Antibody variants against a MIP18 family-like protein

The target is a MIP18 family-like domain-containing protein from Lactobacillales.

Target sequence: MRDDIKLNVRAKAISDQLVDQLETVYDTEIGLDIYNLGLIYEINLDADGHCKIITTFTEIACGCMDTVPNDIINALTQIDGINKVSVEVVWTPKWEVTRISRIGRAELGIAVR

Starting antibody Fv, with VH and VL each numbered sequentially: VH: QVQLQESGPGLVKPSETLSLTCTVSGFSISDSHLHWVRQAPGKGLEWLGVIYRTGNTNYNTPFTSRLTISVDTSKNQFSLKLSSVTAADTAVYYCARDVRNALLHWGQGTLVTVSS VL: EIVLTQSPDFQSVTPKEKVTITCRASQSVSKGLHWYQQKPDQSPKLLIKHATTLESGIPSRFSGSGSGTDFTLTINSLEAEDAATYYCQQQYGLPWTFGQGTKLEIK

Co-folded model of the target and the binder:
């Protein structure tokens, strides 16, 4: 799990499964999954299996805002022990291109300084 | 320059274990999600399963009890084992590399025949 | 399990004509649908990813459209080399599934 994602203890215990599924959620305008793009800020899993995702987008007028939250819900509910997913979209802190992972930069063919 | 190549026995007896290895080059195996897909002669493509870069696996429902996908990072290889085979498991077996959730790089495929 | 149904199963087509192949999902797959080409005795080749994105090195005569449950692969001006079997595949739900395939032949 990336160091820049805030996790509670329960989410940390299943962090590999969270990564596997979040890497299936795609921003079709940029052409990269939202995990490697660095859109996920926080993941909290409670005792009842409710998972709360705090995410952002690269721009406010992104067409992917209509589909990505539902795609997150679909991906994470496939994990055993997650019964319900909620997604909160935030704009602070502002997303910056430096949040694109090493794998993401390689797939996009960019260098980030 | 990315290459995947399947290897293993072309003939397997019923009830035995089918074992295949995919040898990769041109990318780090630990940075990739890796899949097995098969195709029975004259039939369509059937997804078997994936091993994620995290080491977790997901298998297609009919195979959950018989299929094992594993990785040997020191050899740049990942493998498939399918136990208790029958004639229905006769197929061309492909290994494939997942890039952005699509199967971009494929091996050439290897035919495995299940016969007495 | 998400079932993908392609149409037609088979099509015989004259060169230079426009070809349309459809893929229908049993439930929404958002844009999580890909198209592959497979020629005889060859491995599948990725053509279109995420419903509409042309893979690098694929001729521009290929295009994809759709979202949700209804998807289309279009070949605008068929070339002889396009004779192959075409598969759609979804990555939205586990297990991953393929359509049954559409075989194109040249008249």
């Amino acid at each position: 799990m990336r160091d820049d994602i805030k996790l509670n203890v329960r989410a940390k215990a299943i962090s590999d499964q969270l990564v596997d599924q979040l890497e299936t959620v795609y921003d079709t305008e940029i052409g990269l999954d939202i995990y490697n793009l660095g859109l996920i800020y926080e993941i909290n899993l409670d005792a009842d299996g409710h998972c709360k995702i705090i995410t952002t987008f690269t721009e406010i007028a992104c067409g992917c805002m209509d589909t990505v939250p539902n795609d997150i819900i679909n991906a994470l509910t496939q994990i055993d022990g997650i019964n319900k997913v909620s997604v909160e979209v935030v704009w602070t802190p502002k997303w910056e291109v430096t949040r694109i992972s090493r794998i993401g930069r390689a797939e996009l063919g960019i260098a980030v300084r | 320059q990315v290459q995947l190549q399947e290897s293993g026995p072309g003939l397997v007896k019923p009830s035995e274990t089918l074992s295949l290895t995919c040898t990769v080059s041109g990318f780090s195996i630990s940075d990739s999600h890796l899949h097995w897909v098969r195709q029975a002669p004259g039939k369509g493509l059937e997804w078997l399963g994936v091993i994620y870069r995290t080491g977790n696996t997901n298998y297609n429902t009919p195979f959950t009890s018989r299929l094992t996908i594993s990785v040997d990072t020191s050899k740049n290889q990942f493998s498939l084992k399918l136990s208790s085979v029958t004639a229905a498991d006769t197929a061309v077996y492909y290994c494939a590399r997942d890039v952005r959730n699509a199967l971009l790089h494929w091996g050439q495929g290897t035919l495995v025949t299940v016969s007495s | 399990e998400i079932v993908l149904t392609q149409s037609p199963d088979f099509q015989s087509v004259t060169p230079k004509e426009k070809v349309t192949i459809t893929c229908r999902a049993s439930q929404s797959v958002s844009k999580g649908l890909h198209w592959y080409q497979q020629k005889p005795d060859q491995s599948p080749k990725l053509l279109i990813k995420h419903a509409t994105t042309l893979e690098s090195g694929i001729p521009s005569r290929f295009s994809g459209s759709g979202s949700g449950t209804d998807f289309t692969l279009t070949i605008n001006s068929l070339e002889a080399e396009d004779a192959a079997t075409y598969y759609c595949q979804q990555q939205y739900g586990l297990p991953w599934t393929f359509g049954q395939g559409t075989k194109l032949e040249i008249k």

Structures and binding outcomes alike are computed, not measured, and may be mistaken.

In the starting design, our first reference, VL Gln91 of CDR-L3 only grazes target Thr24. Is VL Q91H predicted to make the antibody stick better?

Result: No, predicted binding is far worse. His91 also grazes Thr24, while VL Lys31 loses its packing against target Thr28. The rigid ring may fit the loop poorly, but the contacts give no clear explanation.

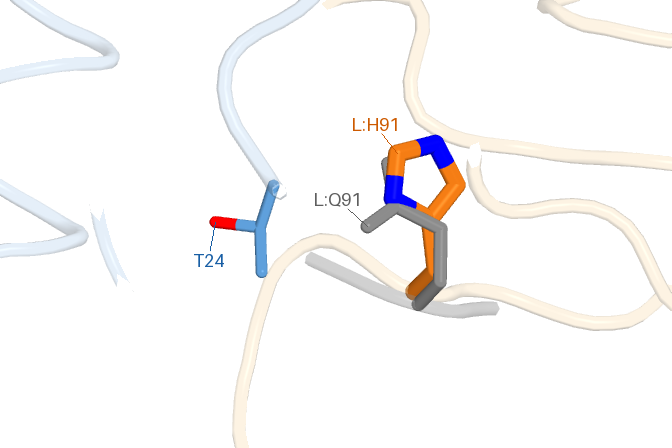
VL Q91H beside target Thr24, with the old side chain gray, the new one orange and target residues blue. These views use one predicted model apiece and draw its polar contacts as dashes; a bond that most other predictions lack is treated as absent in the text.

VL Gly93, in the same loop, lies just within reach of target Gln78. Is VL G93N expected to be at least as good as the reference?

Result: Yes, it is predicted to surpass it, and becomes the new reference. Asn93 hydrogen-bonds to target Asn74 and Gln78 and rests against Gln78. Amides both donate and accept hydrogen bonds, so asparagine probably suits this helix by pairing with its amide side chains.

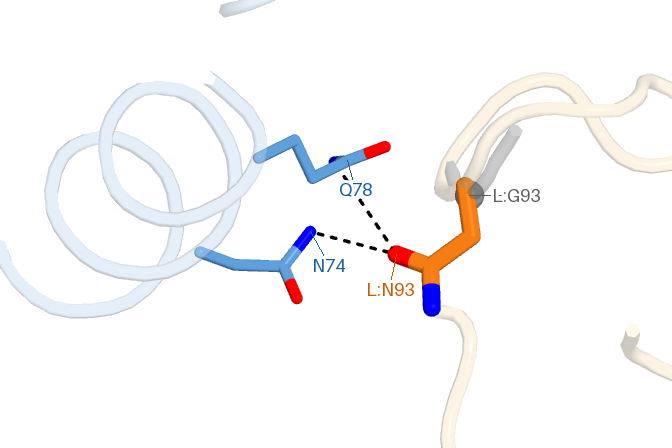
VL G93N with target Asn74 and Gln78.

VH Tyr52 of CDR-H2 packs against target Asp20. Is modelled binding stronger or weaker with VH Y52G?

Result: Far weaker, and the design has no reliable predicted pose. Removing the ring probably takes away a supporting surface, and glycine may also loosen the loop.

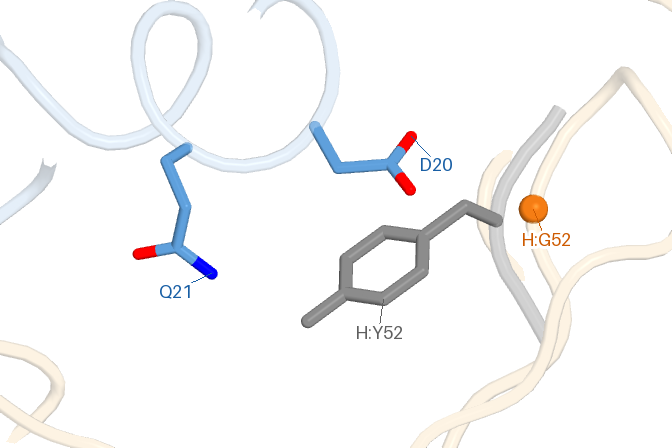
VH Y52G laid onto the earlier design's pose, with target Asp20 and Gln21.

VL Leu94 of CDR-L3 hydrogen-bonds to target Gln78 through its backbone. Does VL L94N improve the predicted hold on the target?

Result: Yes, computed binding improves, and the replacement joins VL G93N in the reference. Asn94 makes the same backbone bond, so the contacts do not explain the gain. A polar side chain may simply suit these surroundings better than leucine.

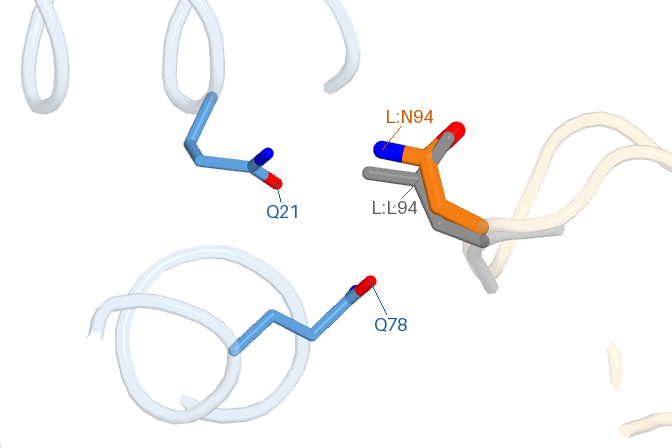
VL L94N with target Gln21 and Gln78.

VL Tyr92 of CDR-L3 hydrogen-bonds to target Asp71 and lies against Asp71 and Asn74, while its backbone bonds to target Asn74 and Gln78. If the reference sets the bar, is VL Y92R predicted to clear it?

Result: No, it falls short in the prediction. Arg92 forms a salt bridge with Asp71 and keeps the backbone bonds and the packing against Asn74. It no longer packs against Asp71, however, and VL Lys31 loses its contact with target Thr28. A complementary charge seems not to make up for the aromatic ring's fit.

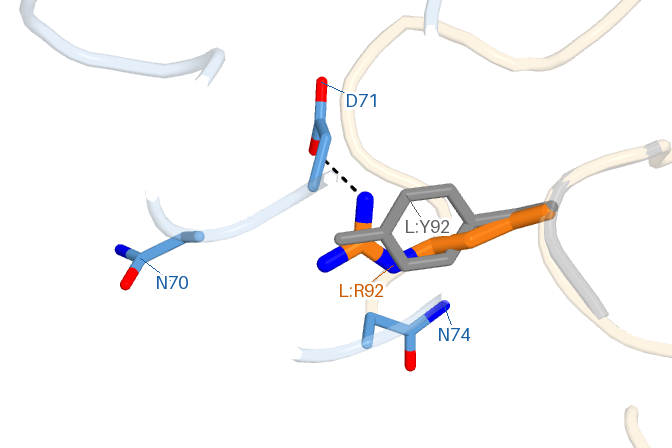
VL Y92R with target Asn70, Asp71 and Asn74.

VL Y92V puts a short, branched side chain in place of that tyrosine beside target Asp71 and Asn74. Which word fits its predicted binding, stronger or weaker?

Result: Weaker, by a wide margin. Val92 retains only the backbone bond to target Gln78. VL Ser30 loses its hydrogen bond to Asp71, and VL Asn93 loses both its bond and its packing with Gln78. This suggests that the tyrosine also helps hold neighbouring residues against the helix.

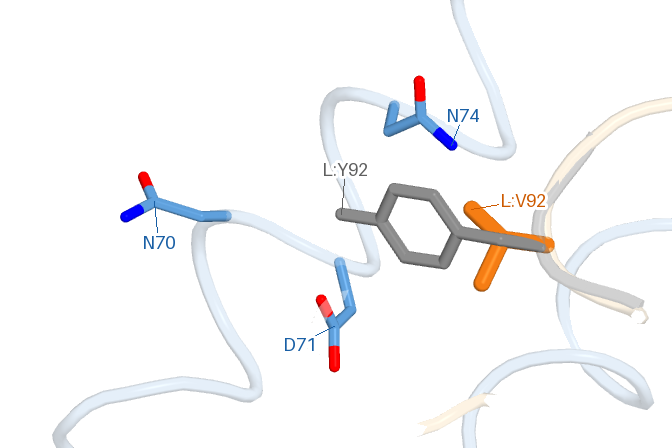
VL Y92V with target Asn70, Asp71 and Asn74.

VH Arg53 of CDR-H2 forms a salt bridge with target Glu23 and leans on target Ile103. Would VH R53M be expected to make the antibody stick better?

Result: No, predicted binding is much worse, and no dependable pose emerges. Methionine is long and flexible but uncharged, so losing the pairing with Glu23 is probably part of the cost.

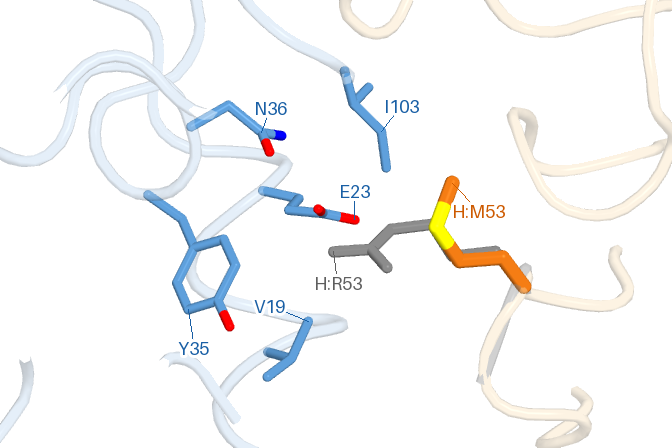
VH R53M laid onto the earlier design's pose, with target Val19, Glu23, Tyr35, Asn36 and Ile103.

VH Y52N exchanges the ring that rests on target Asp20 for a small amide. Does this design at least match the reference in predicted binding?

Result: No, it falls far short. Asn52 has no stable contact with the target, and the modelled pose shifts. Together with the glycine design, this suggests that the bulk of Tyr52 helps seat CDR-H2.

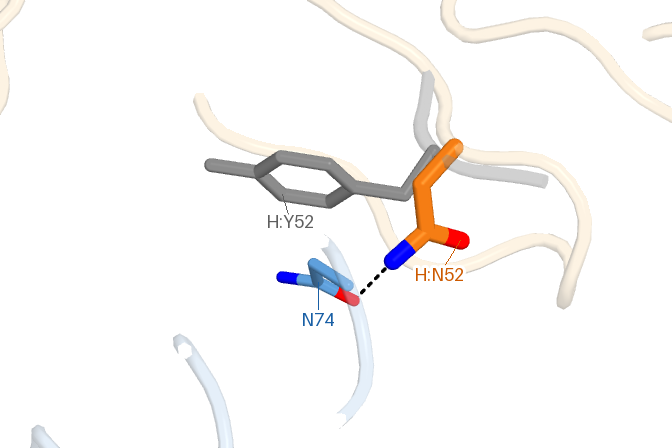
VH Y52N with target Asn74, the old binder laid onto the new pose.

VH R53Y places an aromatic ring where arginine meets target Glu23 and Ile103. Is computed binding stronger or weaker?

Result: Much weaker, and the antibody cannot be placed on the target with confidence. Tyrosine can donate a hydrogen bond, but its rigid, neutral ring is probably a poor stand-in for arginine beside a carboxylate.

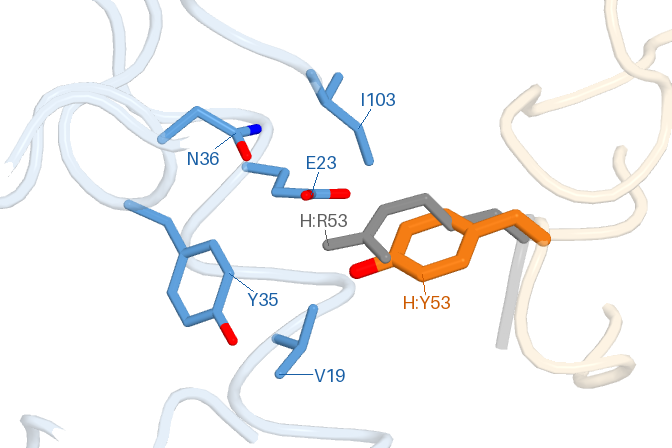
VH R53Y laid onto the earlier design's pose, with target residues including Glu23 and Ile103.

VH R53K keeps a positive charge at the position that pairs with target Glu23 and touches target Ile103. Does it improve predicted binding?

Result: No, it makes predicted binding far worse and leaves the pose uncertain. Charge alone appears insufficient. Arginine's longer reach and flat, hydrogen-bonding guanidinium group probably matter too.

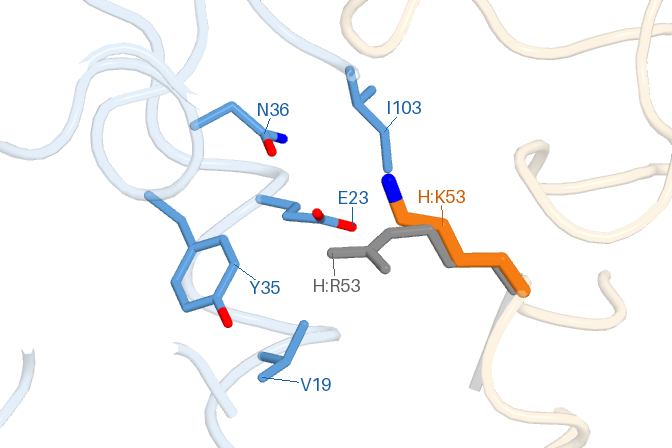
VH R53K laid onto the earlier design's pose, with target residues including Glu23 and Ile103.

With Asn93 and Asn94 now in VL, Gln91 of that chain still only brushes target Thr24. Is VL Q91H on this background expected to be as good as the reference?

Result: No, its predicted binding falls short. His91 brushes Thr24 as well, and no contact is lost elsewhere. The earlier loss at VL Lys31 is therefore unlikely to be the whole explanation, and glutamine may matter for the antibody's own shape.

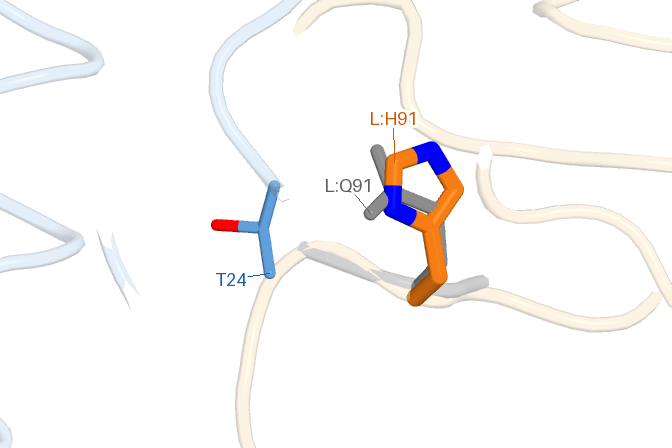
VL Q91H with target Thr24.

VH R53T puts a short hydroxyl-bearing side chain in place of the arginine that reaches target Glu23 and Ile103. Should we expect stronger or weaker binding?

Result: Far weaker, by the prediction. Thr53 hydrogen-bonds to Glu23 but offers neither the salt bridge nor the Ile103 packing. VH Asp31 loses its salt bridge with target Arg102, VH Arg100 its packing against target Glu107, and VL Lys31 its packing against target Thr28. New bonds from VH Arg100 and Asn101 to the backbones of target Gly31 and Thr24, respectively, apparently cannot compensate.

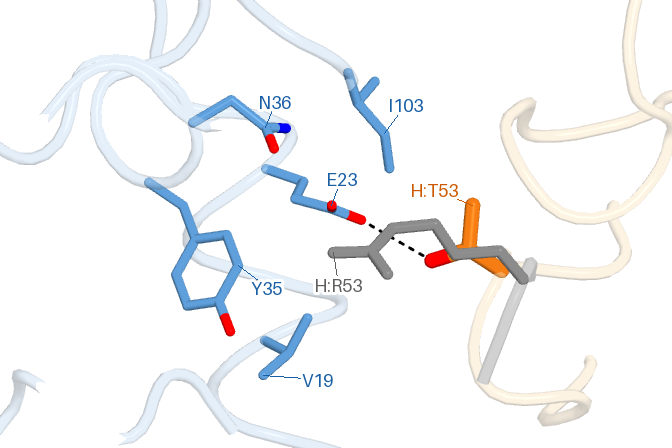
VH R53T with target Val19, Glu23, Tyr35, Asn36 and Ile103.

VH Asp98 of CDR-H3 makes no lasting contact with the target. Is VH D98V predicted to help the antibody stick?

Result: Yes, modelled binding improves, and the replacement is carried into the reference. Val98 makes no lasting contact either, but VH Asn101 gains a hydrogen bond to the backbone of target Thr24 and packing against target Tyr26. VL Lys31 gives up its contact with target Thr28. The benefit is probably indirect: valine may adjust the loop's shape, or it may help to remove a negative charge near an acidic surface.

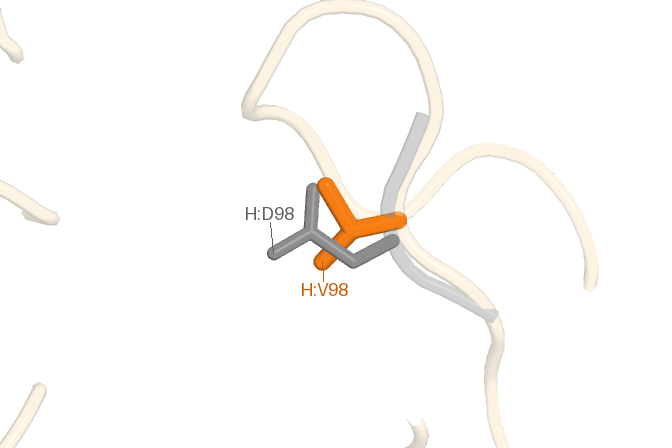
VH D98V, with no target residue close enough to be drawn.

VH Thr54 of CDR-H2 nestles against target Asp16, Val19 and Asp20 and hydrogen-bonds to Asp20. Does VH T54R clear the bar for predicted binding set by the reference?

Result: No, it comes in below. Arg54 still packs against Asp16 and Val19 and forms salt bridges with target Asp20 and Glu23. However, packing is lost between VH Arg53 and target Ile103, VH Arg100 and target Leu108, and VH Asn101 and target Tyr26. Making room for the larger side chain probably costs more than the charge pairs return.

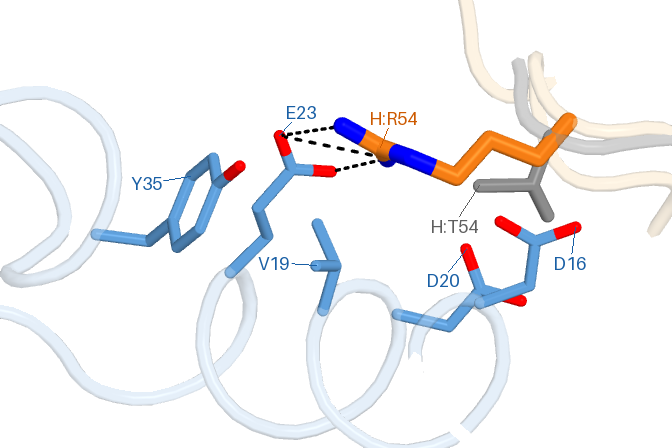
VH T54R with target Asp16, Val19, Asp20, Glu23 and Tyr35.

In the reference carrying VH Val98, VH Arg53 packs against target Glu23 and Ile103 and keeps its salt bridge with Glu23. Is predicted binding stronger or weaker with VH R53Y here?

Result: Far weaker, again without a trustworthy pose. The change in CDR-H3 does not seem to lessen the dependence on this arginine.

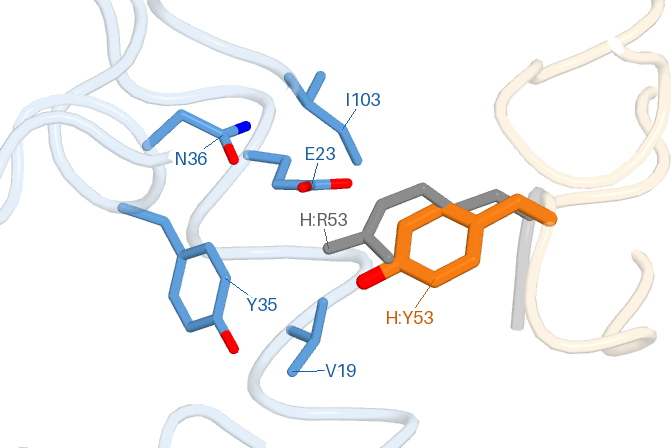
VH R53Y laid onto the earlier design's pose, with target residues including Glu23 and Ile103.

VH Arg100 of CDR-H3 lies against target Tyr26, Glu107 and Leu108 and hydrogen-bonds to the backbone of Glu107. Does VH R100K tighten the modelled hold?

Result: No, predicted binding stays roughly where it was, and the reference keeps arginine. Lys100 preserves the backbone bond and the packing against Tyr26 and Glu107, though not against Leu108. A long, positively charged side chain of either kind seems sufficient here.

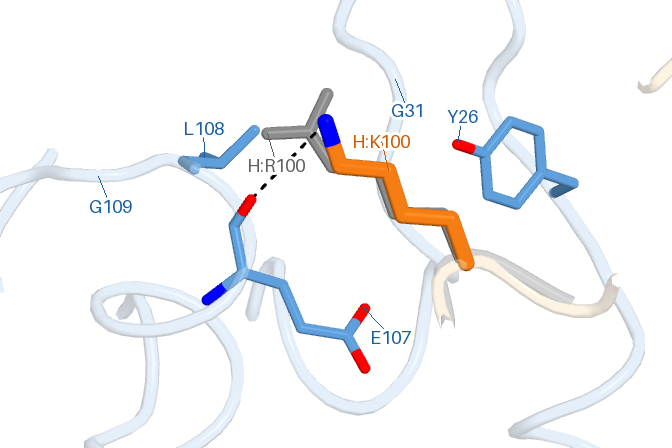
VH R100K with target Tyr26, Gly31, Glu107, Leu108 and Gly109.

VH R53A trims the side chain that engages target Glu23 and Ile103 to a methyl group. Is this design predicted to measure up to the reference?

Result: No, it falls far below it, and the prediction settles on no reliable pose. Alanine presumably supplies neither the charge for Glu23 nor the reach for Ile103.

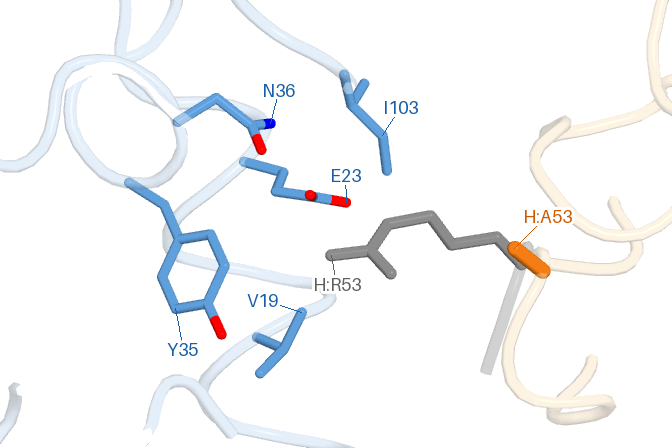
VH R53A laid onto the earlier design's pose, with target residues including Glu23 and Ile103.

The best design overall carries VL G93N/L94N and VH D98V. It is predicted to bind far better than the start, with a confidently modelled interface.

Its sequence: VH: QVQLQESGPGLVKPSETLSLTCTVSGFSISDSHLHWVRQAPGKGLEWLGVIYRTGNTNYNTPFTSRLTISVDTSKNQFSLKLSSVTAADTAVYYCARVVRNALLHWGQGTLVTVSS VL: EIVLTQSPDFQSVTPKEKVTITCRASQSVSKGLHWYQQKPDQSPKLLIKHATTLESGIPSRFSGSGSGTDFTLTINSLEAEDAATYYCQQQYNNPWTFGQGTKLEIK

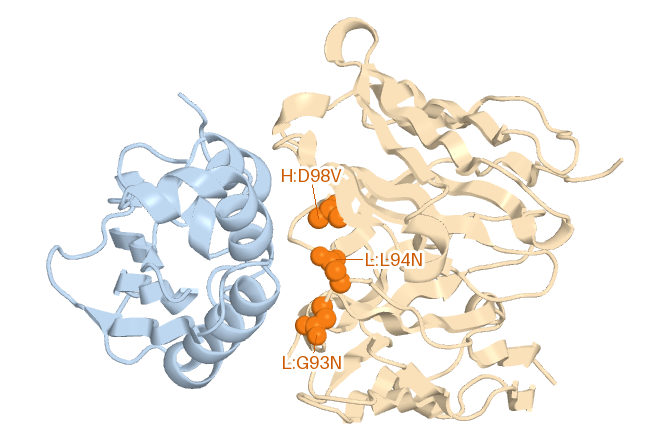
The whole final complex, with the target pale blue, the binder pale orange and the side chains that differ from the start as orange spheres.

What, then, does this target want from a binder? At the acidic helix bearing target Asp16, Asp20 and Glu23, the predictions favor arginine at VH 53, the bulky ring of VH Tyr52 and the compact, hydrogen-bonding VH Thr54. VH His33 and Asn56 add hydrogen bonds to this helix, and VH Asp31 pairs with target Arg102 nearby.

At target Asp71, Asn74 and Gln78, the predictions favor VL Tyr92 for packing and hydrogen bonding, supported by VL Ser30 and an amide at VL 93. They also prefer asparagine to leucine at VL 94 and glutamine to histidine at VL 91, for reasons the contacts leave open. Around target Tyr26 and Glu107, they favor arginine or lysine at VH 100, with VH Asn101 bonding to the target backbone and valine in place of aspartate at VH 98.

The predictions argue against shrinking VH Tyr52 or VL Tyr92, and against replacing VH Arg53, even with lysine. They also discourage adding arginine merely because an acidic residue is close: at VL 92 and VH 54 the salt bridges form, yet packing is lost and predicted binding weakens.